Engineer: The surface this antibody Fv covers on its target, a Rid family hydrolase from Providencia, combines an N-terminal loop with neighbouring helices.

The target sequence is: MKKRWRGGIYEQTVQSLVNIEHVLREAGGDLSHVAVLRIYIKDGANSYEEQRDIAKALKEKFGDTPPASSWIIVTGLSLPEWLIEIEAHAVLD

The starting Fv is: VH: EVQLEQSGAELMKPGASVKISCKATGYTFTDYDIEWIKQRPGHSLEWIGEIDAGSGDTYYNEKVKGKVTFTADASSNTAYMQLSSLTSEDSAVYYCARDYRVIDYWGQGTTLTVSS VL: DIELTQSPATLSVTPGDSVSLSCRASQSIEIYLHWYQQKSHESPRLLIKYIDIRISGIPSRFSGSGSGTDFTLSINSVETEDFGVYFCQQNKSDTLTFGGGTKLDIK

Here is the predicted structure of the unmutated complex.
């Protein structure tokens, strides 16, 4: 039996932030350098519970005060299994 | 406070069956899976399987198929694991643990000793 | 099944030493790697989920790192309460597996 929560929006958010963190580390930064996020959510994956899951992952990765973010509902993302995509704008030193 | 309280230690003879209980308090029992994990002395933790406490759906490690049966009683917030046809290889500490996305709380363990 | 190989099997240290514990997966498990501590005569306790997310109440001297197949648990300045066995665990697959453990002993 496949777990309901595996690959859901919480995990996709965690994975997105891990990817952003790797890119920032290659540029000499980390998540503390993120100034703003743009969060793209596939239509149909934006229930109250799912938005709460996104917020939970953000708090866990950024701490109590995540950066300012815009949350944008889109008709689709480049792969059908993707529920979320995150763009980060960072300011290094 | 989340707690999983397991039934007490068992001393069993080969060929018998045993049922270990796991009573959950401090959270909504039916929202989580209960995982069952075996630990023999000098061995790693071995995942036995799980039960969805809400639906009653079960999933067993292929290595223990036919040996183990999980049940859950939502009215008493209690999960059960039954082991059948006991052998000395079943002597271990058995844990139940709560799981949603990650195993986050464990029972205190139930020691099973199977000796002739 | 996805195998998790932990090394070393045993680490003997004095309080104040800093240590790193290794966990290697037989195939990519992406972010689905979690760390547990088991002290003598106790059940395991979740320390870190999803590679590096420390659980509330876990001291900041514990940290996780890695990706894909190679993961590390780091303990800065080991304290006496940290001695015990540390397990990594994956849930990328429907069949959950644990590493063999690393025992952190007092020297």
């Amino acid at each position: 039996m496949k777990k309901r929560w595996r690959g859901g929006i919480y995990e996709q958010t965690v994975q997105s932030l891990v990817n952003i963190e790797h890119v920032l580390r290659e540029a000499g930064g980390d998540l503390s350098h993120v100034a703003v996020l743009r969060i793209y959510i596939k239509d149909g994956a934006n229930s109250y519970e799912e938005q709460r899951d996104i917020a939970k992952a953000l708090k866990e990765k950024f701490g109590d005060t995540p950066p300012a973010s815009s949350w944008i509902i889109v008709t689709g993302l480049s792969l059908p299994e993707w529920l979320i995509e995150i763009e980060a704008h960072a300011v290094l030193d | 406070e989340v707690q999983l309280e397991q039934s007490g230690a068992e001393l069993m003879k080969p060929g018998a069956s045993v049922k270990i209980s796991c009573k959950a308090t401090g959270y909504t029992f039916t929202d989580y899976d209960i995982e069952w994990i075996k630990q023999r002395p000098g061995h790693s933790l071995e995942w036995i399987g799980e039960i969805d406490a809400g639906s009653g759906d079960t999933y067993y490690n292929e290595k223990v198929k036919g040996k183990v049966t999980f049940t859950a009683d939502a009215s008493s917030n209690t999960a059960y694991m039954q082991l059948s046809s006991l052998t000395s290889e079943d002597s271990a500490v058995y844990y139940c643990a709560r799981d949603y996305r990650v195993i986050d709380y464990w029972g205190q363990g139930t020691t099973l000793t199977v000796s002739s | 099944d996805i195998e998790l190989t932990q090394s070393p099997a045993t680490l003997s240290v004095t309080p104040g030493d800093s240590v790193s514990l290794s966990c290697r997966a037989s195939q990519s498990i992406e972010i689905y790697l979690h760390w547990y501590q088991q002290k003598s005569h106790e059940s395991p306790r979740l320390l870190i989920k999803y590679i590096d997310i420390r659980i509330s109440g876990i001291p900041s001297r514990f940290s996780g790192s890695g990706s894909g197949t190679d993961f590390t648990l780091s303990i800065n300045s080991v304290e006496t309460e940290d001695f015990g066995v540390y397990f990594c665990q994956q849930n990328k697959s429907d069949t959950l597996t644990f590493g063999g453990g690393t025992k952190l002993d007092i020297k």

HC and LC denote the binder's heavy and light chains, numbered sequentially along each. What kind of evidence do we have?

Analyst: Every structure and every effect on binding is computed, with nothing measured in an assay. Each trial is compared with the parent, the best design up to that point.

Engineer: The first trial is I to N at LC position 31, in CDR-L1, where isoleucine rests against target E11, V14, Q15 and V18. Will the target be bound less tightly in the prediction?

Analyst: Yes, far less tightly, and the model cannot place the variant reliably. Polar asparagine probably suits the two target valines poorly. The starting design remains the parent.

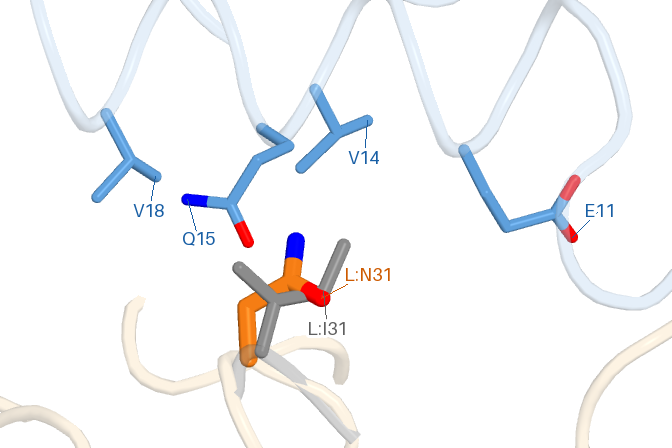
I to N at LC position 31, overlaid on the parent's pose, with the old side chain gray, the new one orange, and target E11, V14, Q15 and V18 blue. The close-ups each come from a single predicted structure, whose polar contacts are dashed; the discussion ignores those that don't recur across predictions.

Engineer: Next come R to K at HC position 101, Y to I at LC position 32 and S to R at LC position 93. HC R101 touches target W5 and Y10 and pairs with E11 and D53. LC Y32 contacts target R6, G7 and E11, and the LC S93 backbone bonds to target R6. What is the predicted consequence?

Analyst: Modelled binding becomes much weaker, with no dependable pose. Lysine may not reproduce arginine's network, but any of the three could be responsible.

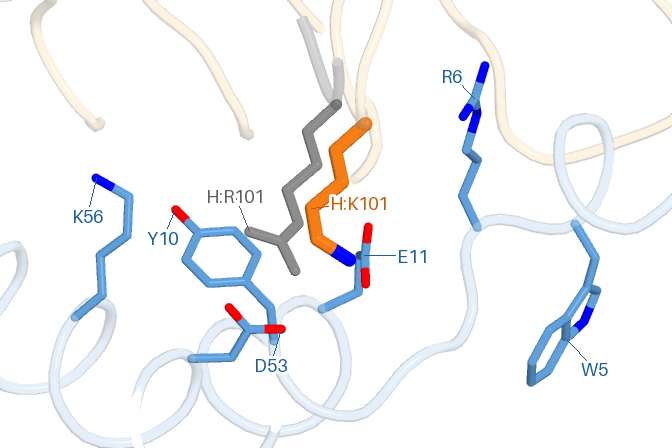
R to K at HC position 101, with target W5, Y10, E11 and D53.

Engineer: Take Y to R at LC position 32 alone. The tyrosine lies against target R6 and E11 and hydrogen-bonds to the G7 backbone. Does this sacrifice predicted strength?

Analyst: No, predicted strength improves, and this becomes the parent. The arginine forms a salt bridge with target E11, which plausibly outweighs sitting beside the positive target R6. Meanwhile HC R101 gives up its own bridge to that glutamate, and HC D57 leaves target M1.

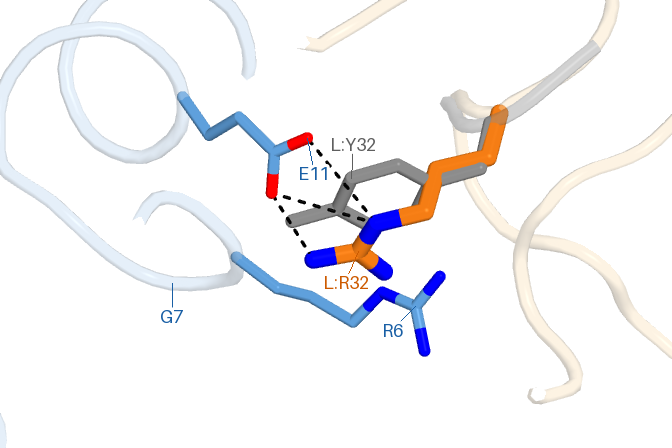
Y to R at LC position 32, with target R6, G7 and E11.

Engineer: HC Y100, in CDR-H3, leans on target W5. With Y to I at position 100, would the modelled binder lose grip?

Analyst: Yes, its grip is expected to loosen. Isoleucine still touches target W5 and adds a backbone hydrogen bond, but a flat ring probably fits tryptophan better. The tyrosine stays.

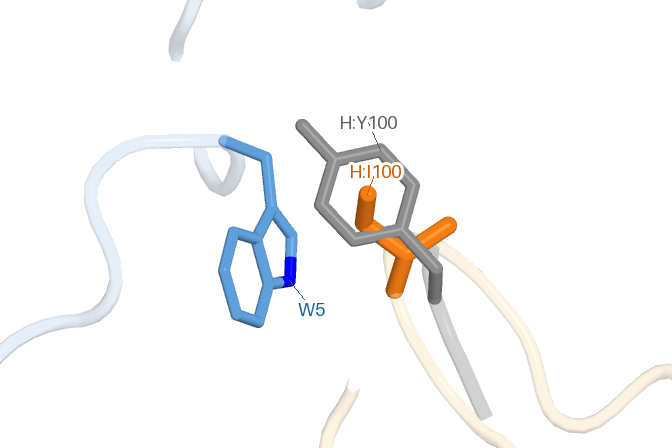
Y to I at HC position 100, with target W5.

Engineer: Now combine Y to L at HC position 59, R to S at HC position 101 and I to T at LC position 31. HC Y59 grazes target M1, HC R101 contacts target W5, Y10 and D53, and LC I31 covers target V14, Q15 and V18. Is the target predicted to be held less tightly?

Analyst: Yes, far less, and no trustworthy pose emerges. Serine lacks the reach and charge to bridge to target D53, though that is only one candidate cause.

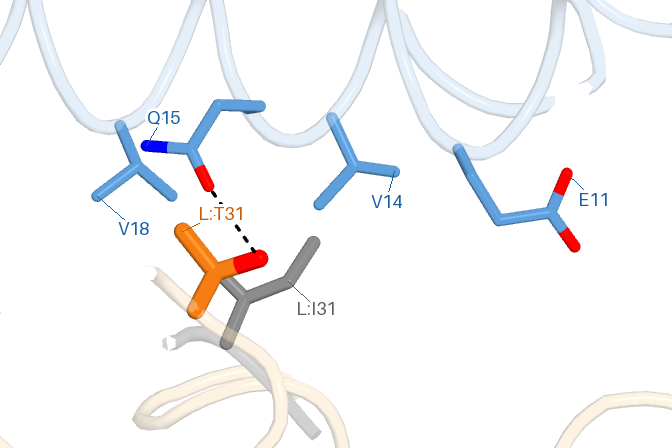
I to T at LC position 31, with target E11, V14, Q15 and V18.

Engineer: HC D99, LC R32 and LC D94 form salt bridges with target K3, E11 and R6, respectively. What do D to W at HC position 99, R to Q at LC position 32 and D to W at LC position 94 together do to computed binding?

Analyst: It becomes much weaker in the model, which settles on no pose. Removing three charges while adding two bulky rings probably disrupts the fit, but their shares cannot be separated.

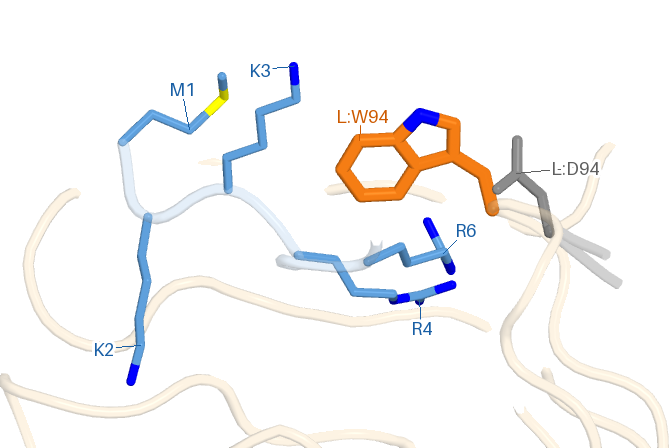
D to W at LC position 94, with target M1, K3 and R6.

Engineer: Consider Y to F at HC position 59, I to L at LC position 31 and Y to F at LC position 50. HC Y59 brushes target M1, LC I31 meets target V14, Q15 and V18, and LC Y50 touches target Y10 and hydrogen-bonds to E11. Is predicted strength sacrificed?

Analyst: Yes, the predicted loss is large, and the placement is uncertain. Even conservative replacements alter chemistry: the missing hydroxyl at LC position 50 or leucine's different branching could matter.

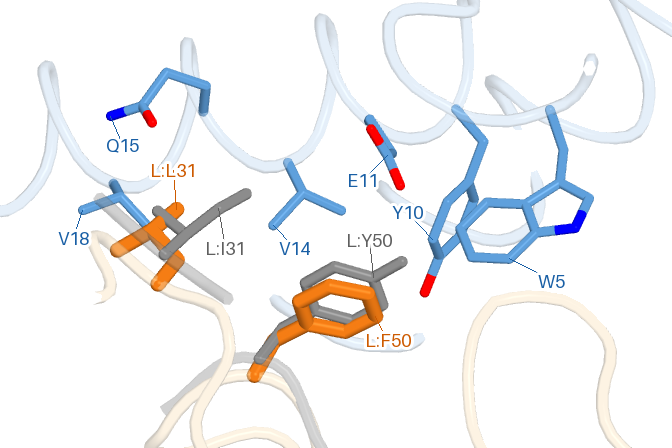
I to L at LC position 31 and Y to F at LC position 50, with target Y10, E11, V14 and V18.

Engineer: With just I to V at LC position 31, over target V14, Q15 and V18, would the model show a looser grip?

Analyst: Yes, the predicted grip on the target is far looser. Valine is one carbon smaller but touches the same three residues, so the contacts do not explain the drop from this parent.

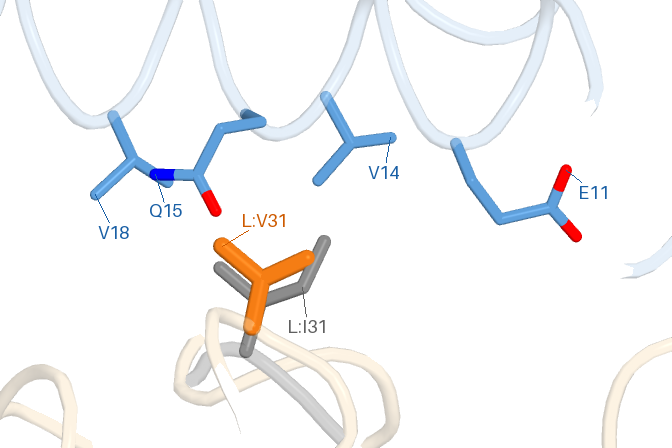
I to V at LC position 31, with target E11, V14, Q15 and V18.

Engineer: Next door, LC E30 only skims target Q15. Will modelled binding be less tight after E to H at position 30?

Analyst: Yes, it is predicted to be far less tight. Histidine's contact is just as marginal. Losing the negative charge might matter, but the contacts offer no explanation.

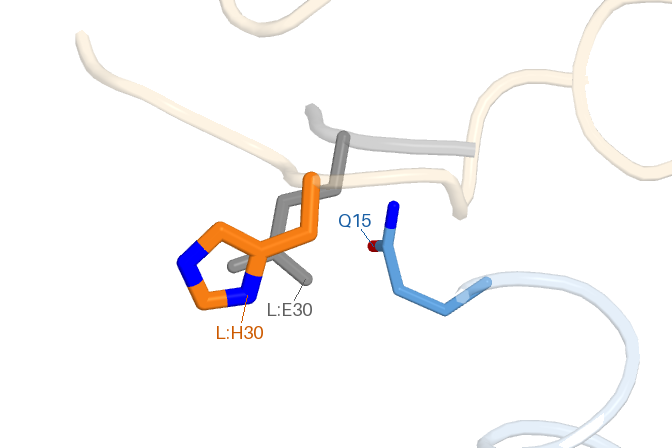
E to H at LC position 30, with target Q15.

Engineer: What consequence is expected from I to W at LC position 31, where isoleucine sits on target V14, Q15 and V18?

Analyst: Computed binding becomes much weaker, without a reliable pose. Tryptophan is probably too large for the space against this helix.

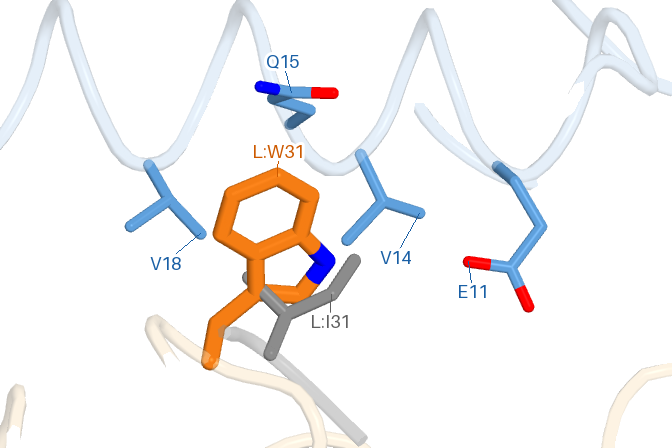
I to W at LC position 31, with target E11, V14, Q15 and V18.

Engineer: LC K92, in CDR-L3, hardly reaches target R6. Does K to H at position 92 cost predicted strength?

Analyst: No, predicted strength improves, giving a new parent. Histidine hardly reaches it either. LC R32 gains packing against target E11, while HC E35 and D99 lose their bridges to target K3. Less positive charge near target R6 might help, but charge alone is a doubtful explanation.

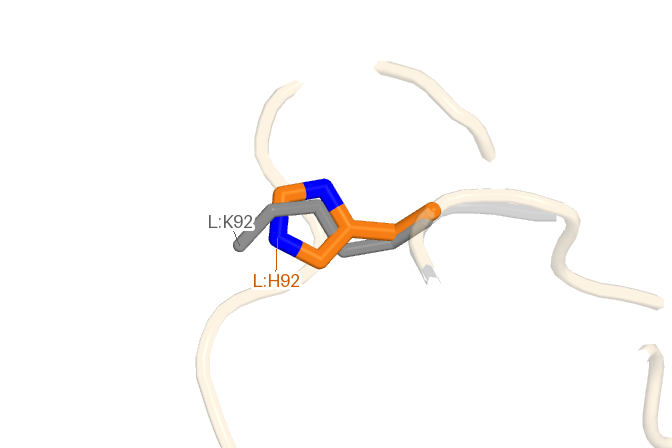
K to H at LC position 92, with no target residue near enough to draw.

Engineer: Now the LC takes I to V at position 29, R to Y at position 32 and H to Y at position 92. LC I29 has no steady contact, LC R32 touches target R6 and bridges to E11, and LC H92 grazes target R6. Would the modelled variant lose grip?

Analyst: Yes, its predicted grip loosens greatly. LC Y32 regains its bond to target G7 and two HC salt bridges return, but LC Y50 loses its hydrogen bond to target E11, and contacts with target V18 and M1 go. Undoing the earlier helpful arginine probably contributes, though it is not isolated here.

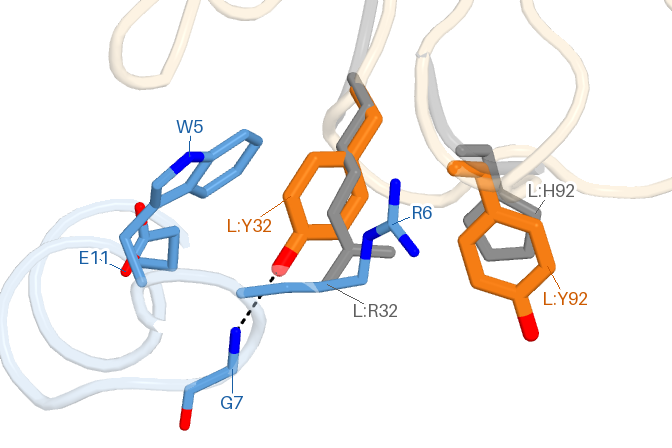
R to Y at LC position 32 and H to Y at LC position 92, with target W5, R6, G7 and E11.

Engineer: Will the target be bound less tightly, in the model, after H to I at LC position 92, at the fringe of target R6?

Analyst: Yes, the prediction is far less tightly. Isoleucine gains a backbone hydrogen bond to target R6, while LC D94 loses one to target M1. Simply removing lysine's charge seems insufficient, so histidine's shape or polarity may count.

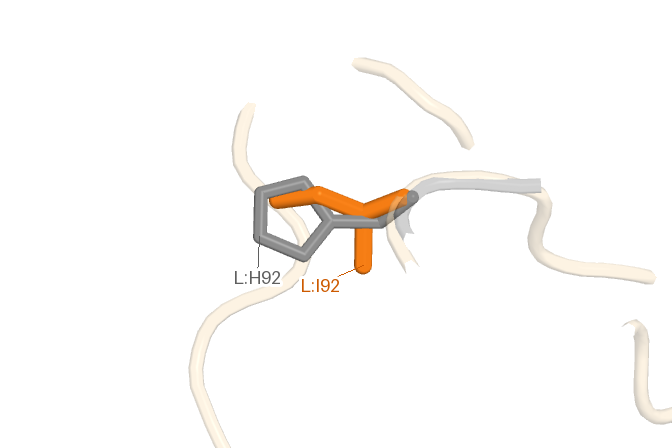
H to I at LC position 92, with no target residue near enough to draw.

Engineer: Next are Y to F at HC position 100, D to V at LC position 52 and I to M at LC position 53. HC Y100 touches target W5, LC D52 pairs with target K61 near E21, and LC I53 rests on target V14, E60 and K61. What happens to predicted binding?

Analyst: It becomes weaker in the model. Phenylalanine keeps target W5, valine meets target V18 and trades the K61 bridge for a backbone bond, and methionine adds target A57. LC I31 loses target V18, perhaps crowded out, but no single cause is clear.

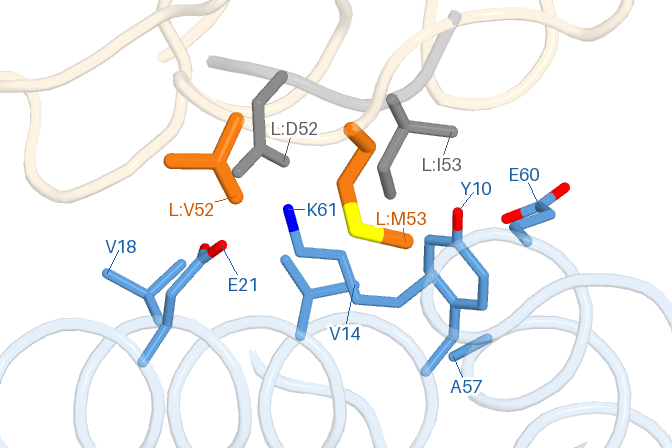
I to M at LC position 53 and D to V at LC position 52, with target V14, V18, A57, E60 and K61.

Engineer: LC N91 hydrogen-bonds through its backbone to target R6. Does N to H at position 91 sacrifice computed strength?

Analyst: No, computed strength is roughly preserved, and the parent stays. The bond survives, presumably because it needs no particular side chain. Added contact with target W5 and further backbone bonds to R6 bring no clear gain.

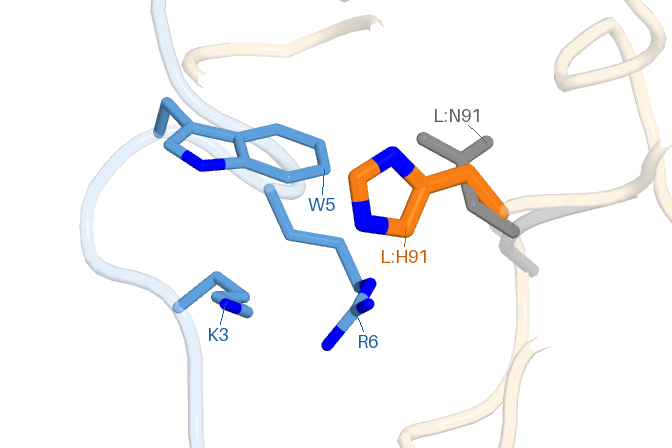
N to H at LC position 91, with target K3, W5 and R6.

Engineer: Take I to M at HC position 34, Y to A at HC position 59 and D to G at LC position 52. Neither HC residue has a steady contact, while LC D52 bridges to target K61 close to E21. Would the modelled grip loosen?

Analyst: No, it is predicted to tighten, and all three carry forward. Methionine and glycine make no steady contact. Alanine brushes target M1, which gains HC E50 and D52 as partners and loses its bond to LC D94. LC H92 gains a backbone bond to target R6. More room for target M1 or less repulsion from target E21 could explain it.

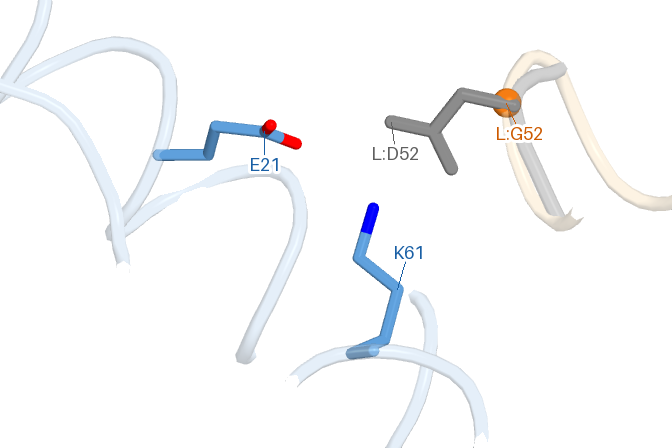
D to G at LC position 52, with target E21 and K61.

Engineer: LC I51, in CDR-L2, has no lasting target contact. Will predicted binding be less tight after I to L at position 51?

Analyst: No, it is modelled as about equally tight, so the parent stands. Leucine grazes target V18 and LC Y50 leaves target V14, apparently minor shifts.

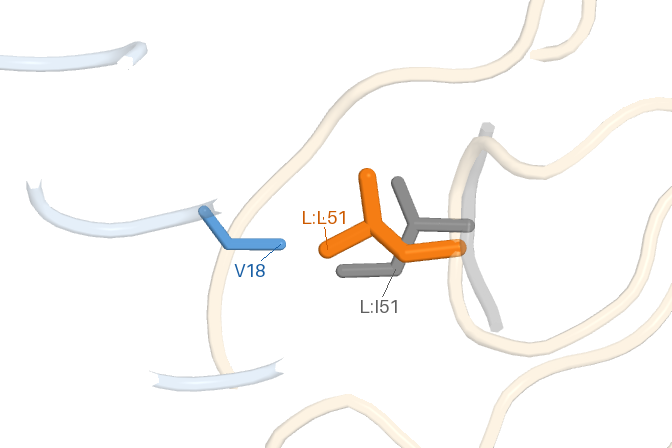
I to L at LC position 51, with target V18.

Engineer: In this parent, LC I31 touches target V14 and Q15. What consequence does I to V at position 31 have here?

Analyst: Essentially none; predicted binding is about unchanged, and isoleucine stays. Valine touches target Q15 and V18, LC S67 reaches target H22, and HC E35 regains target K3. This replacement cost much earlier, so its effect seems to depend on the surrounding sequence.

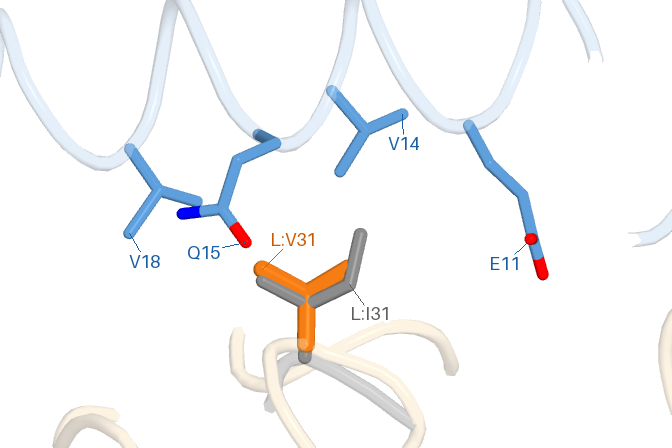
I to V at LC position 31, with target E11, V14, Q15 and V18.

Engineer: Which design is best overall?

Analyst: The current parent, predicted to bind far better than the start, with a confidently modelled interface. It carries HC M34 and A59, and LC R32, G52 and H92.

Its sequence is: VH: EVQLEQSGAELMKPGASVKISCKATGYTFTDYDMEWIKQRPGHSLEWIGEIDAGSGDTAYNEKVKGKVTFTADASSNTAYMQLSSLTSEDSAVYYCARDYRVIDYWGQGTTLTVSS VL: DIELTQSPATLSVTPGDSVSLSCRASQSIEIRLHWYQQKSHESPRLLIKYIGIRISGIPSRFSGSGSGTDFTLSINSVETEDFGVYFCQQNHSDTLTFGGGTKLDIK

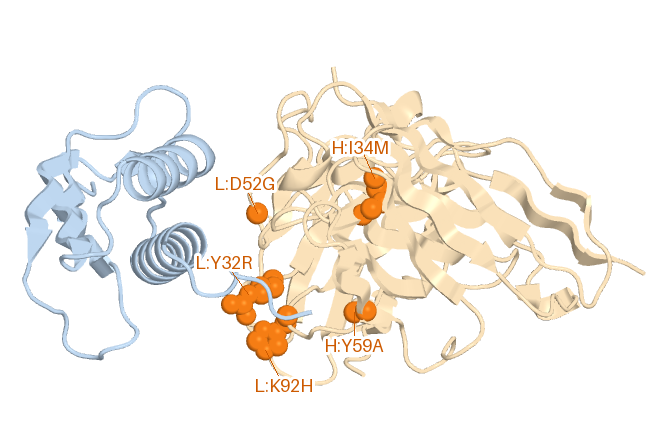
The final complex, with the target pale blue, the binder pale orange and side chains that differ from the start as orange spheres.

Engineer: What does this target want from a binder?

Analyst: Along the loop, the predictions favor acidic partners: HC D33 and E50 for target K3, and LC D94 for target R6, which also takes backbone bonds from LC positions 91 and 92. Histidine fares best of the residues tried at LC position 92. Target W5 is covered by aromatic HC Y100 and by HC R101, which also bridges to target D53.

On the helices, they favor positive LC R32 and the LC Y50 hydroxyl at target E11, LC K49 opposite target E60, and compact hydrophobic side chains at LC positions 31 and 53 around target V14.

They argue against polar or bulky residues at LC position 31, where even valine is tolerated in only one parent. They also disfavor isoleucine at HC position 100 or LC position 92, histidine at LC position 30, and replacing several salt-bridging residues at once.